Reshaping a nanobody against a thioredoxin-like domain

The surface this nanobody covered was made of a short helix, with both greasy and polar side chains, and the loops lying beside it. It belongs to a thioredoxin-like fold domain-containing protein from Anaeromyxobacter sp. PSR-1. Every structure and every verdict on binding here came from computation, and none was measured.

The target sequence: MPTIQVFGTGCAPCKTMLRNVETAVAELHLDLQVEQVTRVQKMLEAGITGTPTLMVNGEIKSVGRVLDVDAIKAILGASRAETSK

The starting nanobody: QVQLVESGGGLVQTGDSLRLSCAASGRTSSIEAMGWFRQAPGKERELVAAIDARDGDTYYADFAKGRFTISRDNAKNMLYLRMSSLKPEDTAVYYCAAMAPDGSLPPGQLRLYWGQGTQVTVSS

A model of the two together, with the target as the first chain:
């Protein structure tokens, strides 16, 4: 089961990122939950270097940017291909 | 916006204790979290301990639990890591980090700031 995490403190860019990730998950028909991580201590623990951050399967895919839905879909598609061997 | 300088590293023996210090300067009132990371040769940088700058809540990596203590002196803008029962596998460069807003980022976004690191070497 892939993990999808959006790190952010609830700022406007972070909320937009979360909405875009949720939209991408829905459009790809993925049966999974997107985890929102808002505690800064958790961000430090995960090695996050800025927000918003998208992490997929424990790998950071984007830092400090708000990605559009198409960019997120491409990232999620590539990550599924990587894990399918 | 935030500058961090570590000190207190050095060469010690297995079983020794050591206290690392990190002096923060600049826009320190906006810091939301601080932490210590370490990086051994050939390994990725890893979190050792973290502290929430507002409520003082702490987190420790499994290897640090029971041996290391993170604390902060808000009046002096100092972050500390007290390390006890040191082992050779604790040998690494230790970095202080802070998470805070940056004027070059949109409001509400945070940036992670790093110190230059301090070497800790534990001999057997």
């Amino acid at each position: 089961m892939p993990t999808i995490q959006v790190f952010g403190t609830g700022c406007a860019p972070c909320k937009t990122m979360l909405r875009n990730v949720e939209t991408a998950v829905a459009e790809l028909h993925l049966d999974l939950q997107v985890e929102q991580v808002t505690r800064v201590q958790k961000m430090l623990e995960a090695g996050i270097t800025g927000t918003p951050t998208l992490m997929v399967n424990g790998e950071i895919k984007s830092v400090g940017r708000v990605l559009d839905v198409d960019a997120i879909k491409a990232i999620l598609g590539a990550s599924r291909a990587e894990t399918s061997k | 916006q935030v500058q961090l300088v570590e000190s207190g590293g050095g060469l010690v023996q297995t079983g020794d204790s050591l206290r690392l210090s990190c002096a923060a300067s600049g826009r320190t009132s906006s810091i939301e979290a601080m932490g210590w990371f370490r990086q051994a040769p050939g390994k990725e940088r890893e979190l050792v301990a973290a502290i929430d700058a507002r409520d003082g809540d702490t987190y420790y990596a499994d290897f640090a639990k029971g041996r290391f203590t993170i604390s902060r002196d808000n009046a002096k803008n100092m972050l500390y890591l007290r390390m006890s029962s040191l082992k050779p596998e604790d040998t690494a460069v230790y970095y202080c980090a802070a998470m805070a807003p940056d004027g070059s980022l949109p409001p509400g976004q945070l940036r992670l700031y790093w110190g230059q690191g301090t070497q800790v070497t534990v001999s057997s």

Residues are numbered sequentially along each chain, with no antibody scheme. At the start, the binder's CDR1, CDR2 and framework met the target's helix region, R39 to E45, while CDR3 reached from the helix to the loops around target T9 and T49 to P52. Each mutant was made from the current lead, the best design so far, and compared with it.

The first mutant, L112F in CDR3, had lower predicted affinity and was set aside. The leucine had rested against target L44 and T49, with a backbone hydrogen bond to T49. With phenylalanine the complex could not be modelled reliably, so crowding by the ring is only a guess.

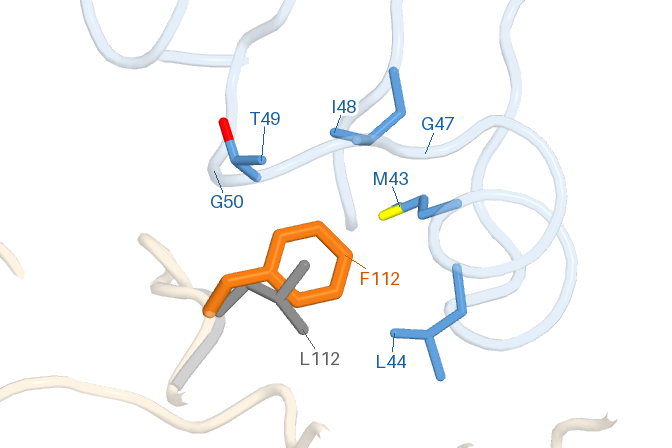
L112F laid onto the earlier design's pose near target L44, I48 and T49, with the old side chain gray, the new one orange and target residues blue. Each close-up shows one of several predicted models, with close polar atoms joined by dashes; the text goes by what most predictions agree on, which may be fewer bonds.

P106A, also in CDR3, was expected to help and became the current lead. Proline had only grazed target P13, whereas alanine settled against it. Binder Q109 gained a hydrogen bond to the backbone of target T51, though binder L47 lost touch with target L44. Removing the rigid ring may have let the loop sit closer.

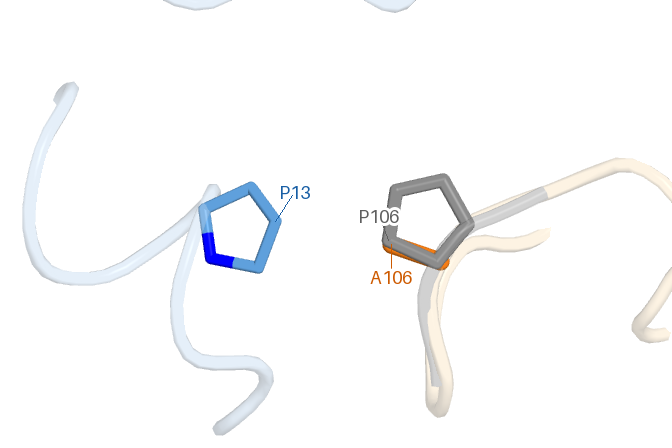
P106A beside target P13.

M99H and L110E, made together in CDR3, lowered predicted affinity sharply and were dropped. M99 had lain against target V40 and L44, and L110 had touched V40 while hydrogen bonding to T51 through its backbone. The mutant had no dependable pose. Polar groups plausibly suited this greasy patch poorly, but the blame cannot be divided.

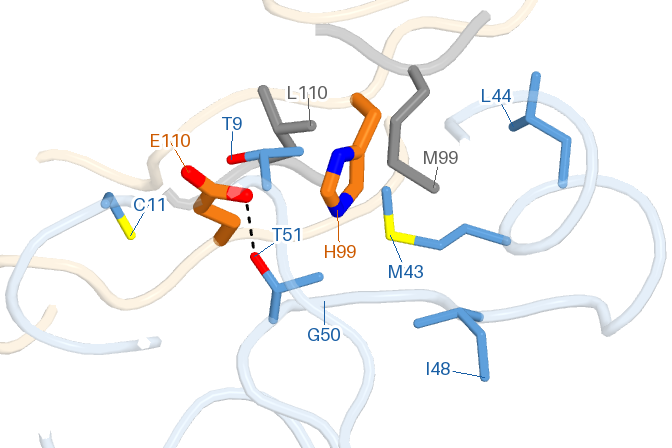
M99H and L110E among target T9, M43, L44 and T51.

P107V left predicted affinity about the same and was not kept. This CDR3 proline had brushed target C11, and valine merely brushed C11 and A12.

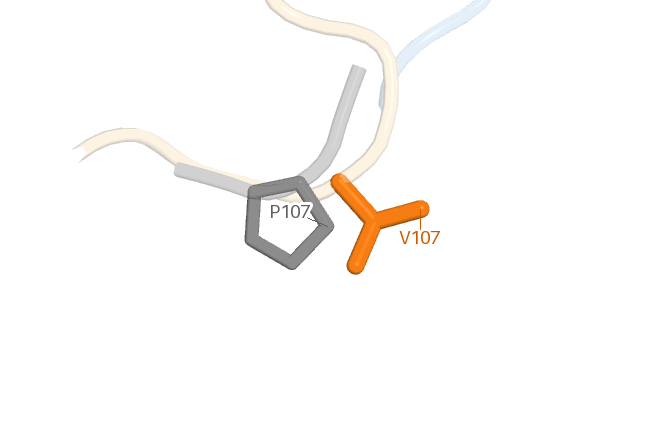
P107V, with no target residue close enough to be drawn.

The pair M99I and G108L was expected to hurt badly, and the lead stood. The methionine had covered target V40 and L44, while the CDR3 glycine lay lightly by T9, C11 and T51. No trustworthy complex emerged to show whether the branched isoleucine, the added leucine or both were responsible.

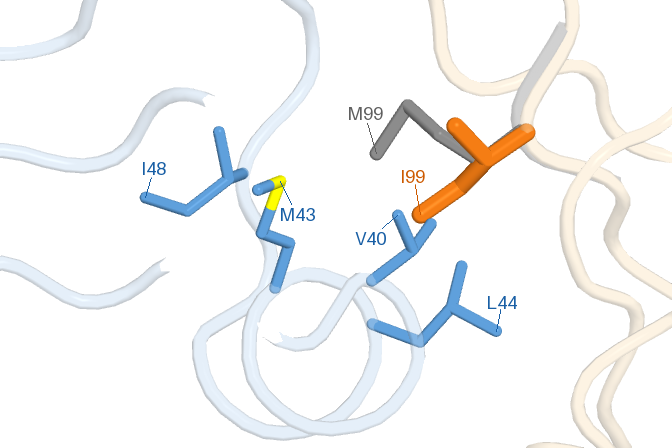
M99I laid onto the earlier design's pose near target V40, M43, L44 and I48.

With L110H, predicted affinity was far lower, and the mutant was discarded. Its pose was uncertain, leaving no assurance that the contact with target V40 or the bonds to T51 survived. Histidine can make the same backbone bonds as leucine, so the trouble probably lay in fitting a polar ring there.

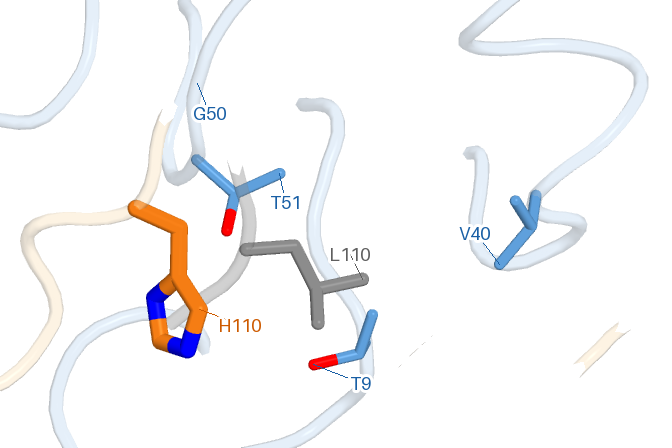
L110H near target T9, V40, G50 and T51.

G108R raised predicted affinity and was carried forward. Where glycine had hardly reached the target, arginine lay along G10 and C11, and binder Q109 traded contact with target P52 for C11. The long side chain seems to have used surface that glycine left uncovered.

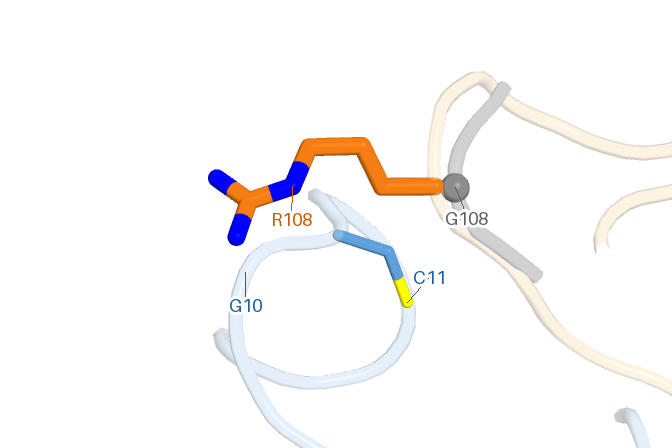
G108R beside target G10 and C11.

In CDR2, A50P made no real difference to predicted affinity and was not adopted. Alanine had skimmed target Q41 and L44, and proline pressed on Q41. New hydrogen bonds joined binder D52 to target Q41 and binder Y59 to target E45, yet brought no clear benefit.

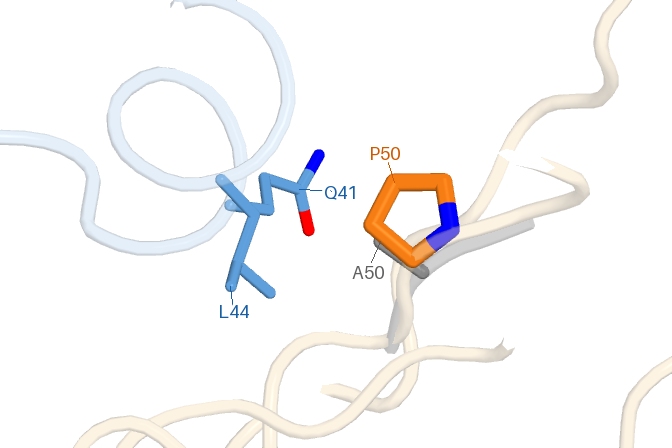
A50P beside target Q41 and L44.

L112V was expected to hurt and was left behind. Valine kept both the backbone bond and the contact with target T49, and binder D52 and M99 even gained contacts with target Q41 and M43, respectively. These contacts do not explain the loss. Since phenylalanine also fared worse, leucine's particular shape may matter.

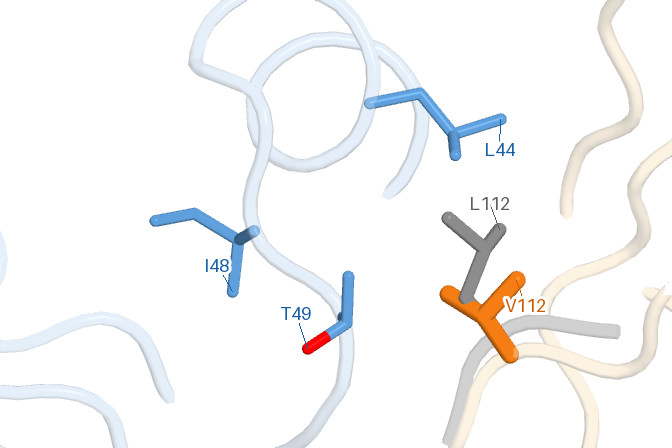
L112V near target L44, I48 and T49.

Predicted affinity was higher with P101S, which became the current lead. Neither residue at this CDR3 position steadily touched the target. However, binder R108 gained hydrogen bonds to target T9 and binder L110 came to rest on T9, while R108 lost target G10 and Q109 lost a bond to target G64. The benefit was presumably indirect, through the shape of the loop.

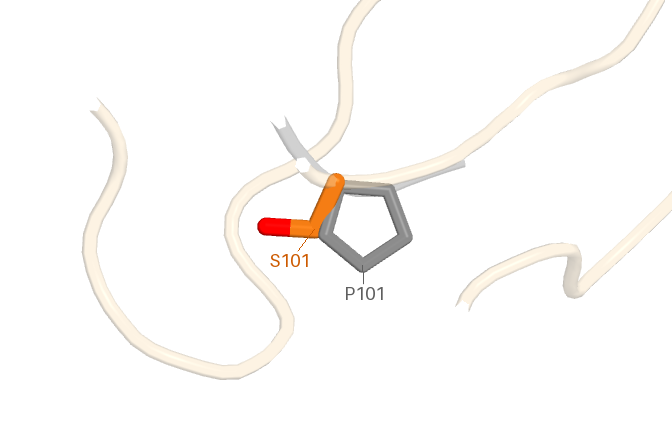
P101S, with no target residue near enough to appear.

R108D brought a large fall in predicted affinity, so arginine stayed. It had lain against target T9 and hydrogen bonded with it, whereas aspartate only grazed T9 and C11. Binder L110 lost T9 too, and Q109's new contacts with target T51 and G64 did not compensate. A short acid cannot donate a side-chain hydrogen bond to a backbone carbonyl as arginine can, which may be part of the reason.

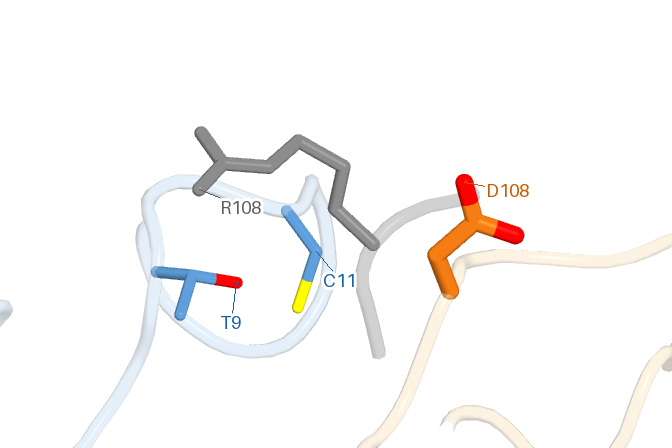
R108D beside target T9 and C11.

M99F was predicted to bind about as well as the lead and was not retained. Phenylalanine kept methionine's contacts with target V40 and L44 and added M43, I48 and T49. The site apparently had room for a large hydrophobic ring without rewarding it.

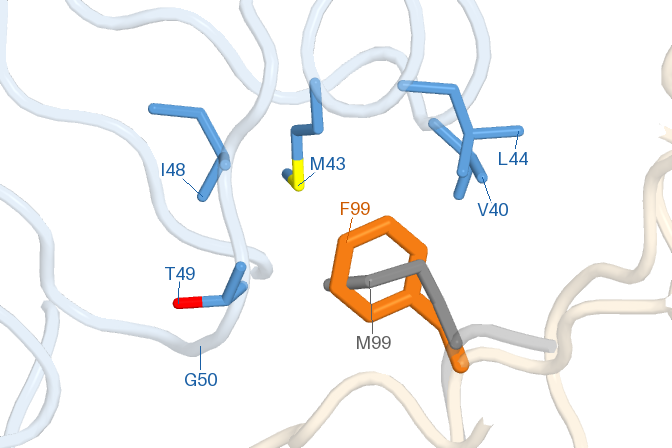
M99F among target V40, M43, L44, I48 and T49.

Y59K in CDR2 also left predicted affinity essentially unchanged, and tyrosine remained. The ring had leaned on target Q41 and E45, while lysine gave up Q41 and formed a salt bridge with E45. That looks like an even trade.

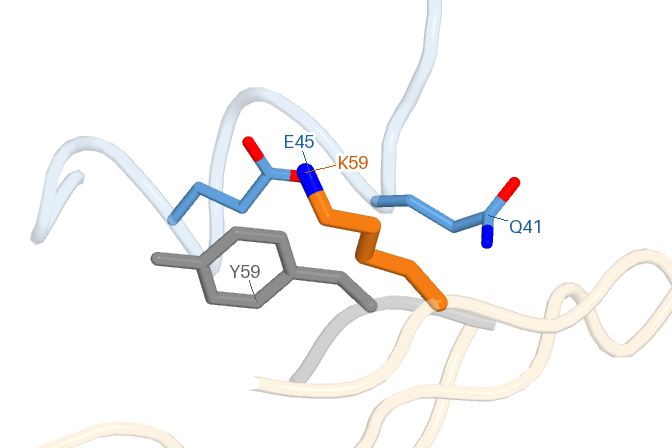
Y59K beside target Q41 and E45.

A50P combined with M99L was expected to help, and both mutations entered the current lead. Proline added target Q41 to alanine's contact with L44, and leucine touched M43 and L44 where methionine had touched V40 and L44. Binder A33 gained target L44, and binder D52 gained V40 and Q41, suggesting a snugger fit along the helix. A50P had been neutral on an earlier lead and M99L was never tried alone, so the credit belongs to the pair.

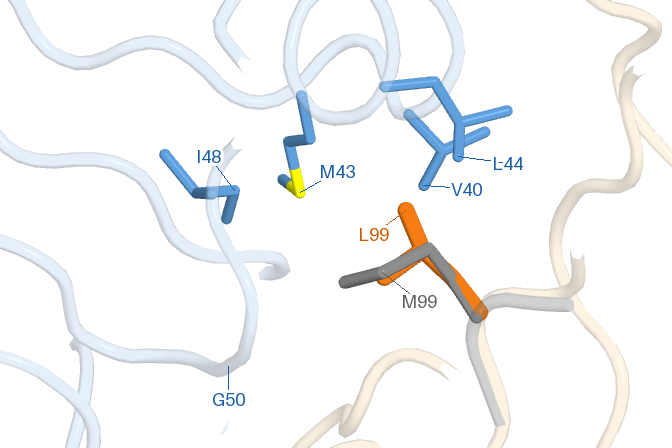
M99L among target V40, M43, L44 and I48.

For A33N in CDR1, predicted affinity was much lower, and the mutation was rejected. Alanine had nestled against target V40 and L44, while the mutant could not be placed with any certainty. Asparagine was probably too large or too polar for that spot.

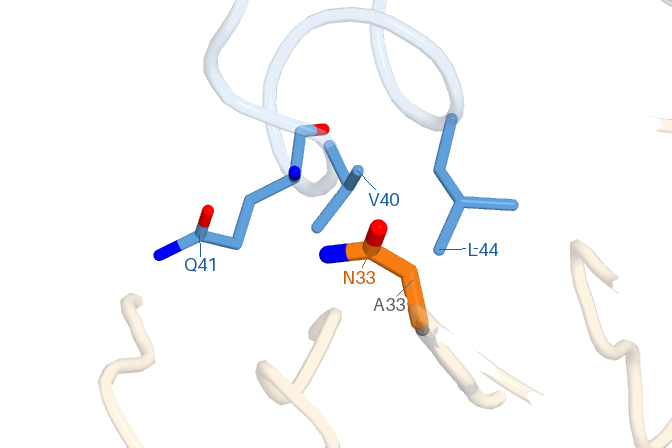
A33N laid onto the earlier design's pose near target V40, Q41 and L44.

Next door, E32H was expected to hurt greatly and was not kept. Glutamate had made only glancing contact with target T9 and V40, and histidine only with V40. So small a change in contacts does not account for the result.

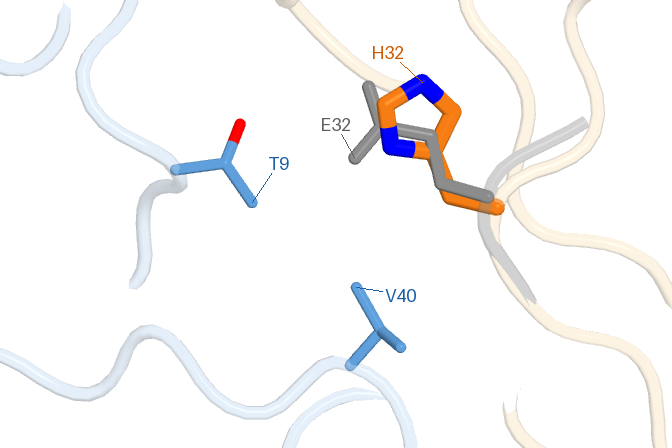
E32H near target T9 and V40.

E32H together with A53V in CDR2 gave far lower predicted affinity, and the lead was unchanged. Histidine again just skimmed target V40, and position 53 had no lasting target contact before or after. Binder R108 lost its bonds to target T9 and L110 lost its hold there, although Y59 gained target K42 and R108 gained G10. E32H alone had already done comparable harm, so valine's own effect is unclear.

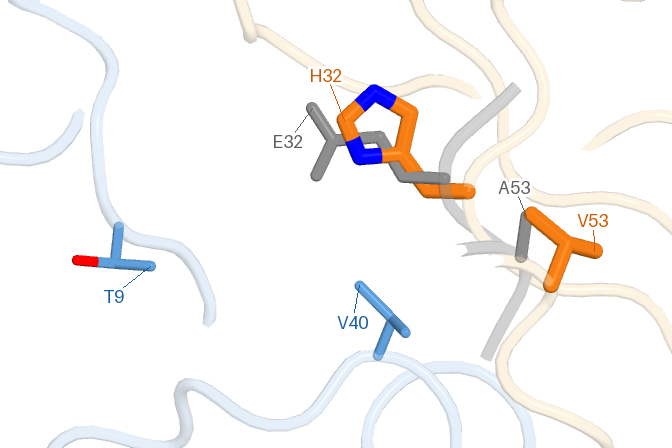
E32H and A53V, shown with target T9 and V40.

The best design overall carried A50P, M99L, P101S, P106A and G108R. Its interface was modelled with confidence, and its predicted affinity was far higher than that of the start.

The final sequence: QVQLVESGGGLVQTGDSLRLSCAASGRTSSIEAMGWFRQAPGKERELVAPIDARDGDTYYADFAKGRFTISRDNAKNMLYLRMSSLKPEDTAVYYCAALASDGSLAPRQLRLYWGQGTQVTVSS

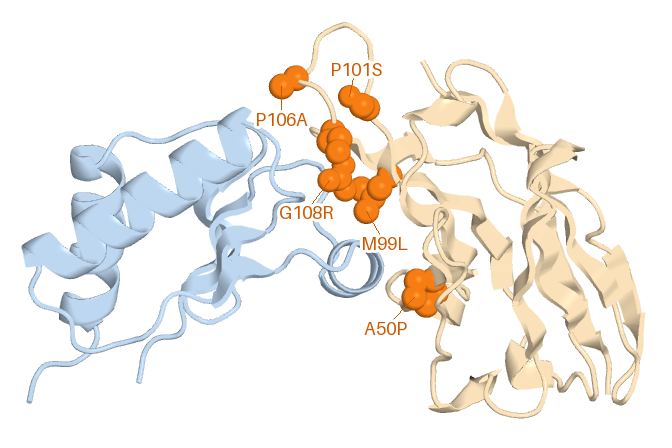
The final complex, with the target pale blue, the binder pale orange and the side chains that differ from the start as orange spheres.

Against the target's greasy V40, M43 and L44, the predictions favor a small alanine at binder position 33, and proline at 50 paired with leucine at 99, where phenylalanine was tolerated in place of methionine. Binder D52, D57 and Y59 served the polar rim of target R39, Q41 and E45, though of these only Y59 was varied. Along the target's loops, the predictions favor leucines at 110 and 112, with backbones bonded to T51 and T49, arginine at 108 reaching T9, alanine at 106 against P13, and serine over proline at 101. They argue against an acid at 108, histidine at 110 or 32, asparagine at 33, and swapping L112 for either valine or phenylalanine.